Interviewer: The target is a WYL domain-containing protein from Anaerostipes: MRIAGKAEADFQDYFRQNAVRLRAVFEKEAKYRLVEEYGVGCYTEDKQGRLIFEWDFVNYDNMKQWVLSFGSQAMVMEPKCLADDLVSELKKNLNRYTGT

The starting design is a 90-residue minibinder: GLAEVAREEKAGFAAYDFAMEFAEMSGDREAIIRAKRFMLRIVRRAYRVIRRDYFRKRRRGEATEEDRLMYEVMERKLARAERGVEEAEA

Where do they meet?

Designer: Binder helix 1 lies across the target's F11, F15, W55 and the loop from G39 to G41. Helix 3 meets the target helix carrying K31, Y32, V35 and E36. Nothing here is measured; every structure and effect on binding is a model's prediction.

Interviewer: We begin with R to E at position 80 in helix 3, where arginine forms a salt bridge with the target's E36. Does binding go down?

Designer: Yes, predicted binding falls steeply, and no reliable bound arrangement emerges. Glutamate puts a negative charge beside E36, probably turning attraction into repulsion. The starting design remains the parent sequence.

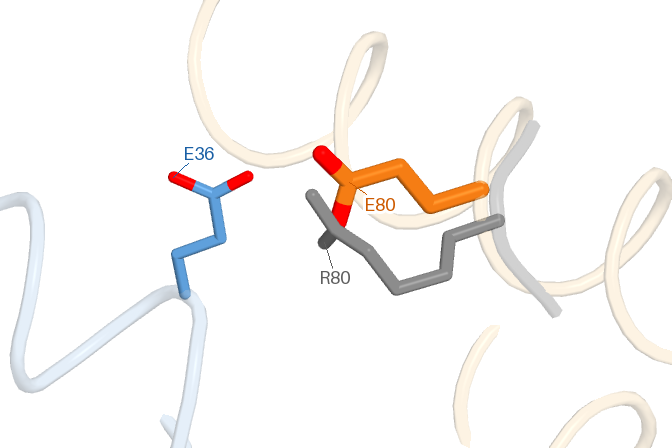
R to E at position 80, with the old side chain gray, the new one orange and the target's E36 blue. Here and below, any dashes link polar atoms that lie close in one sampled model; the text counts only contacts that most of the models share.

Interviewer: Next come F to S at position 18 in helix 1 and R to M at position 76 in helix 3. F18 touches the target's F11, Q12 and F15, and R76 pairs with its E36. True or false: binding weakens.

Designer: True, it is predicted to be far weaker, with no dependable placement, so neither edit stays. Losing aromatic packing or losing the salt bridge could be responsible.

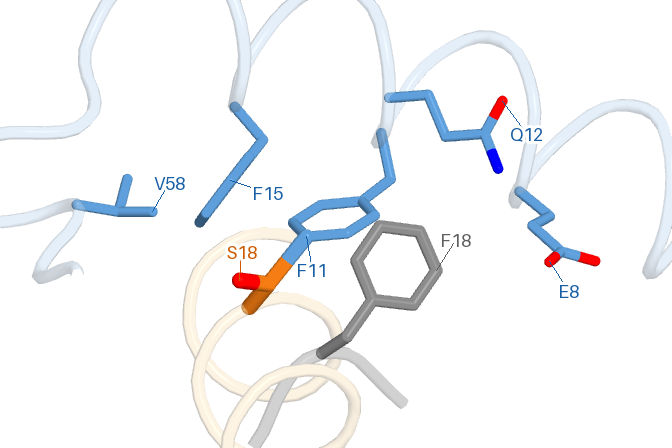
F to S at position 18, near target residues F11, Q12 and F15.

Interviewer: Consider L to F at position 69 in helix 3, where leucine rests against the target's Y32. Worth it?

Designer: Probably not; binding is predicted to fall sharply, and the binder's position becomes uncertain. A rigid ring may be too bulky beside Y32. Leucine stays.

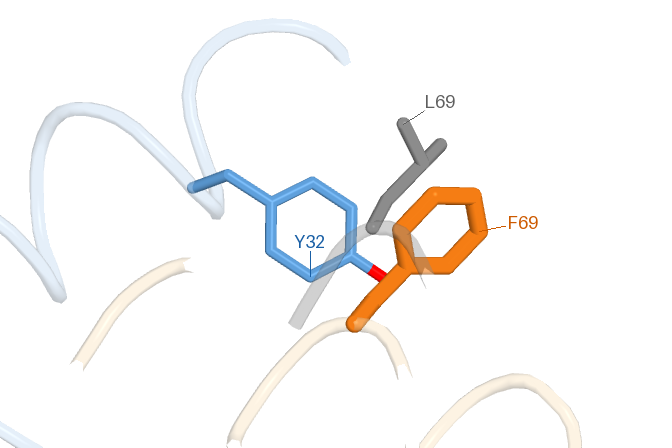
L to F at position 69, beside the target's Y32.

Interviewer: Now take A to I at position 6 and F to Y at position 22, both in helix 1, plus R to I at position 80. A6 touches the target's V40, F22 its A7 and F11, and R80 its E36. Is binding unchanged?

Designer: No, modelled binding drops a long way, without a convincing complex, and all three are discarded. Removing the charge at 80 is a plausible cause, though either larger side chain in helix 1 could contribute.

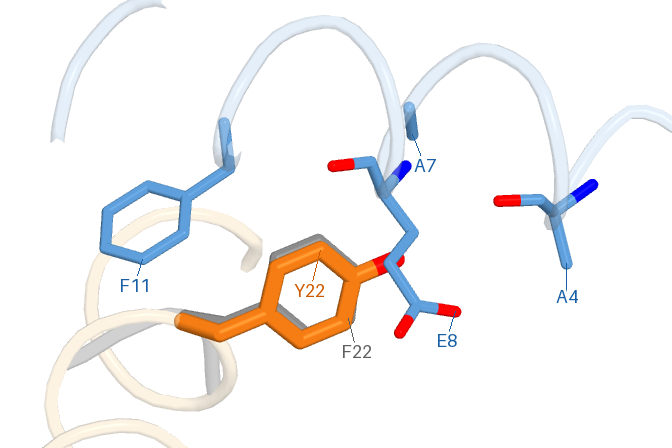
F to Y at position 22, laid onto the parent's pose near target residues A7 and F11.

Interviewer: This round pairs K to Y at position 10 with F to S at position 22. In helix 1, K10 touches the target's G41, and F22 its A7 and F11. Stronger or weaker than the parent sequence?

Designer: Weaker, by prediction, so neither is kept. Y10 reaches the target's G41, C42 and W55 and hydrogen-bonds to its E54 backbone. But S22 retains only F11, and the binder's E9 and M74 stop packing against V40. Those losses may outweigh the gains.

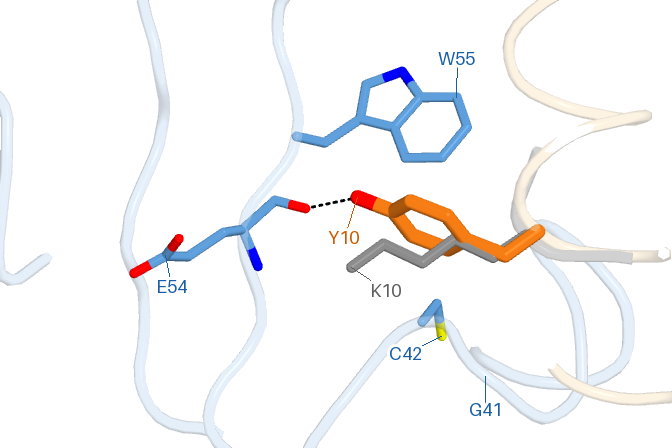
K to Y at position 10, with target residues G41, C42, E54 and W55.

Interviewer: With only F to V at position 22, replacing that ring against the target's A7 and F11, does binding go down?

Designer: Yes, it is predicted to fall. Valine still touches both and adds the target's I3, but the binder's E9 and D17 lose packing against V40 and W55, respectively. A small, branched side chain may seat helix 1 less well. F22 stays.

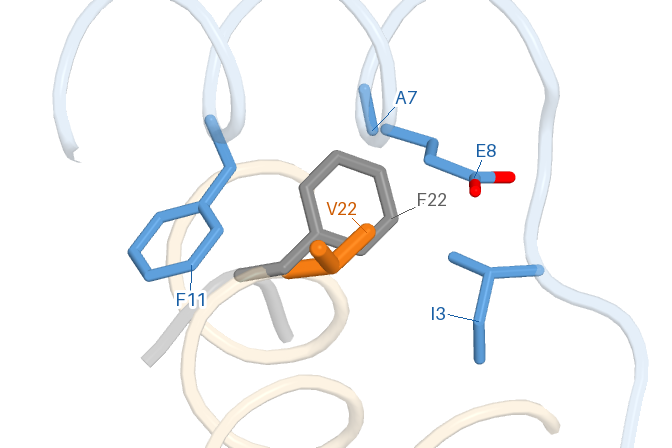
F to V at position 22, with target residues I3, A7 and F11.

Interviewer: Next is M to R at position 70 in helix 3, where methionine lies against the target's Y32 and V35. True or false: this weakens binding.

Designer: True, the predicted loss is large, and the binder finds no clear seat. This hydrophobic patch probably cannot accommodate a bulky, charged group. Methionine remains.

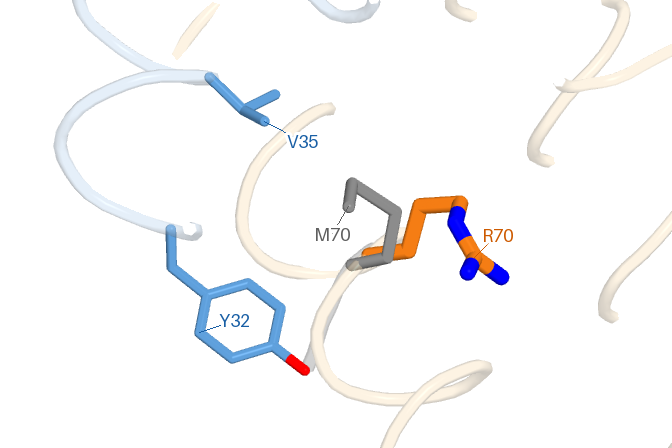
M to R at position 70, laid onto the parent's pose beside target residues Y32 and V35.

Interviewer: How about K to R at position 77? This helix 3 lysine hydrogen-bonds to the target's V35 backbone and leans on its E36. Worth making?

Designer: Probably, yes. A gain in binding is predicted. Arginine makes the same contacts, while the binder's M74 loses touch with the target's V40, so the contacts don't explain the gain. R77 enters the parent sequence.

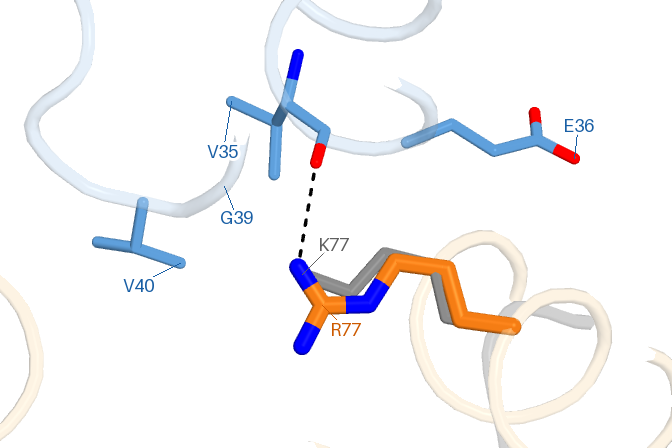
K to R at position 77, with target residues V35 and E36.

Interviewer: Now come E to L at position 21 in helix 1 and E to D at position 66 in helix 3. E21 touches the target's F11 and V58, and E66 forms a salt bridge with its K31. Do these leave binding unchanged?

Designer: No, computed binding goes up, and both carry forward. L21 adds the target's F15 to its neighbours, and D66 keeps the bridge while gaining packing and a hydrogen bond with Y32. Leucine probably suits that greasy patch better than a charge does, but either edit could supply the gain.

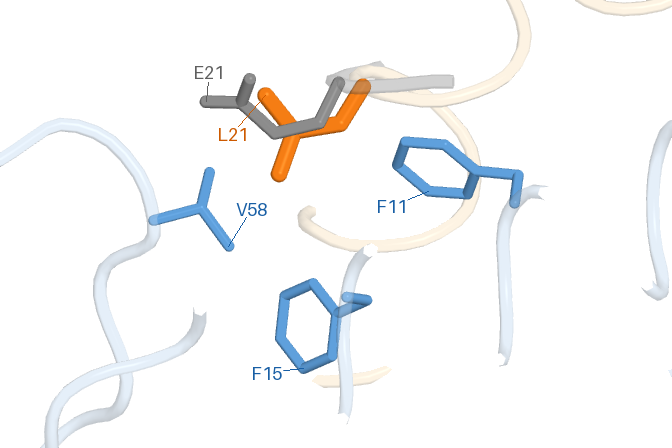
E to L at position 21, among target residues F11, F15 and V58.

Interviewer: Take F to Y at position 13, D to P at position 66 and R to M at position 80. F13, in helix 1, touches the target's E37, Y38, G39 and W55; D66 engages its K31 and Y32, and R80 its E36. Stronger or weaker?

Designer: Much weaker in the prediction, so the parent sequence stands. Y13 hydrogen-bonds to the target's E37 backbone, but P66 only grazes Y32 and M80 has no lasting contact. The lost salt bridges are likely contributors, and proline may also disturb helix 3.

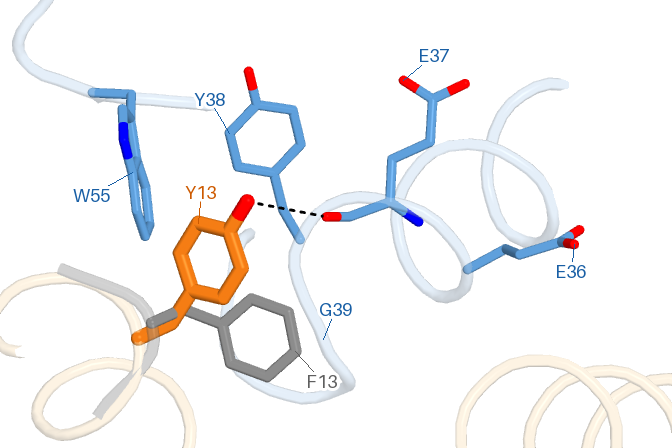
F to Y at position 13, with target residues E37, Y38 and W55.

Interviewer: Next are F to Q at position 13, F to R at position 18 and V to A at position 73. F13 covers the target's E37 to G39 and W55, and F18 its I3, F11, Q12 and F15. V73, in helix 3, meets its Y32, V35 and E36. Does binding go down?

Designer: No, it is predicted to rise instead, and all three join the parent sequence. Q13 keeps the target's Y38 and W55, and A73 keeps Y32 and V35. R18 lies along F11 and F15 and forms a salt bridge with D56. The binder's M74 now reaches V35, perhaps because alanine leaves room, but no single edit can be credited.

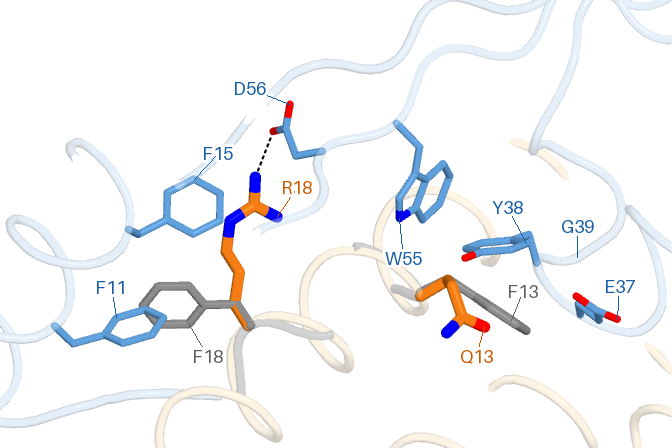
F to R at position 18 and F to Q at position 13, with target residues F11, F15, Y38, W55 and D56.

Interviewer: Then comes R to F at position 18, with M to L at position 20. R18 has that bridge to the target's D56, while M20, also in helix 1, has no regular target partner. True or false: binding weakens.

Designer: False; predicted binding barely shifts. F18 touches the target's F11, Q12 and F15, and L20 stays off the interface. The bridge therefore seems dispensable when a large side chain covers those rings. Neither edit is adopted.

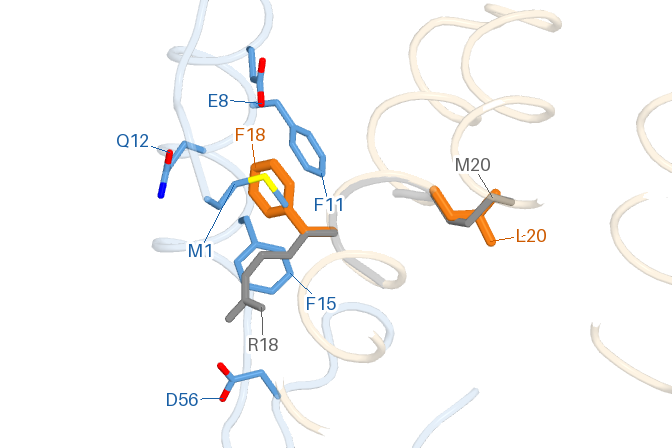
R to F at position 18 and M to L at position 20, with target residues F11, Q12, F15 and D56.

Interviewer: Consider F to Y at position 22 with R to K at position 80. F22 now touches only the target's F11, and R80 still pairs with its E36. Worth it?

Designer: Not for binding; no real change is expected, and the parent sequence holds. Y22 touches the target's A7 and F11, while K80 merely brushes E36. Since every variant lacking a positive charge at 80 fares badly, charge may matter more there than a tight bridge.

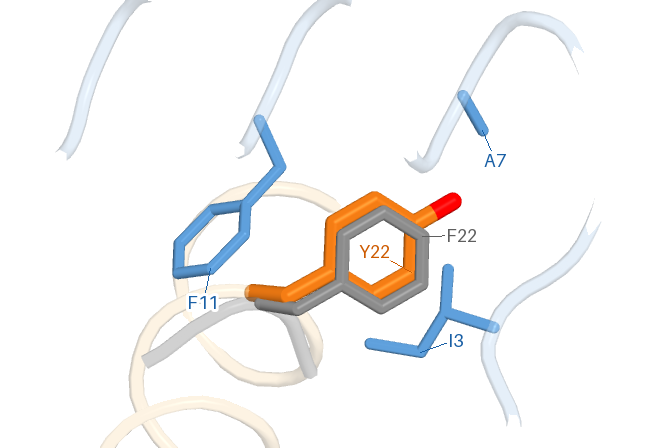
F to Y at position 22, with target residues I3, A7 and F11.

Interviewer: What of R to K at position 18 with F to L at position 22? Both existing residues touch the target's F11, and R18 also engages its F15 and D56. Is binding unchanged?

Designer: Yes, essentially unchanged in the model, and neither is taken up. K18 keeps the target's F11 and F15 without the bridge, and L22 touches I3, A7 and F11. Valine reaches those same residues in an earlier parent yet fares worse, so leucine's size or shape may matter.

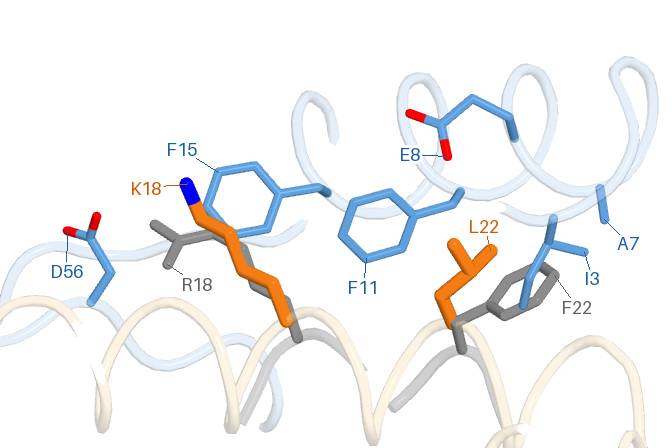
F to L at position 22 and R to K at position 18, with target residues I3, A7, F11, F15 and D56.

Interviewer: Now take Q to H at position 13, D to E at position 66 and R to L at position 77. Q13 touches the target's Y38 and W55, and D66 its K31 and Y32. R77 by now hydrogen-bonds to the target's backbone at E36 and E37 and rests against E36, Y38 and G39. Stronger or weaker?

Designer: Weaker, as modelled, so none stays. H13 gains a hydrogen bond to the target's Y38 backbone, but E66 scarcely reaches K31 or Y32, and L77 only rests against E36. Losing the polar contacts at 66 and 77 is a likely cause, though their shares cannot be separated.

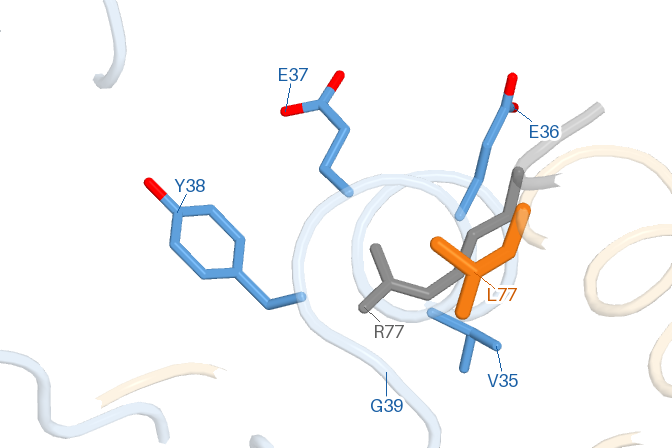
R to L at position 77, with target residues E36, E37, Y38 and G39.

Interviewer: With L to F at position 21, where leucine now sits among the target's F11, Y14 and V58, does binding go down?

Designer: No, it is predicted to stay level. Phenylalanine keeps the target's Y14 and V58 and trades F11 for F15, suggesting that either hydrophobic side chain serves. Leucine remains.

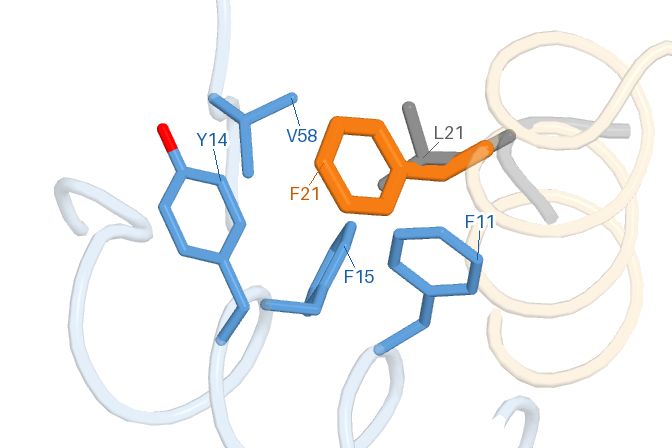
L to F at position 21, among target residues F11, Y14, F15 and V58.

Interviewer: Which design comes out best overall?

Designer: The parent sequence carrying Q13, R18, L21, D66, A73 and R77, which is predicted to bind far better than the start, with a confidently modelled interface: GLAEVAREEKAGQAAYDRAMLFAEMSGDREAIIRAKRFMLRIVRRAYRVIRRDYFRKRRRGEATEDDRLMYEAMERRLARAERGVEEAEA

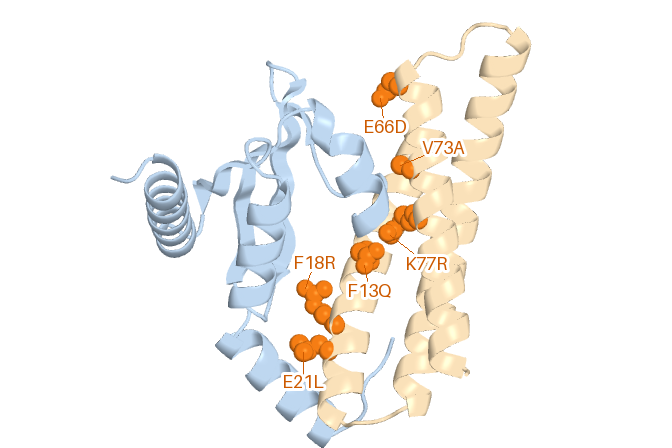
The final complex, with the target pale blue, the binder pale orange and side chains that differ from the start as orange spheres.

Interviewer: So what does this target want from a binder?

Designer: On helix 1, the predictions favor covering the target's F11, Y14, F15 and V58 with a long or aromatic side chain at 18, leucine or phenylalanine at 21, and leucine or an aromatic ring at 22, supported by M25. Glutamine suffices at 13 beside the target's W55, while the binder's E9 and D17, never varied, supply hydrogen bonds.

On helix 3, they favor L69, M70 and a small residue at 73 against the target's Y32 and V35. Around those go aspartate at 66, facing the target's K31, and positive charges at 76, 77 and 80 near its E36, preferably arginine at 77.

They disfavor glutamate at 80, phenylalanine at 69, arginine at 70 and valine at 22. Serine at 18 or 22, proline at 66 and uncharged residues at 76, 77 or 80 also look risky, though that evidence comes only from combined edits.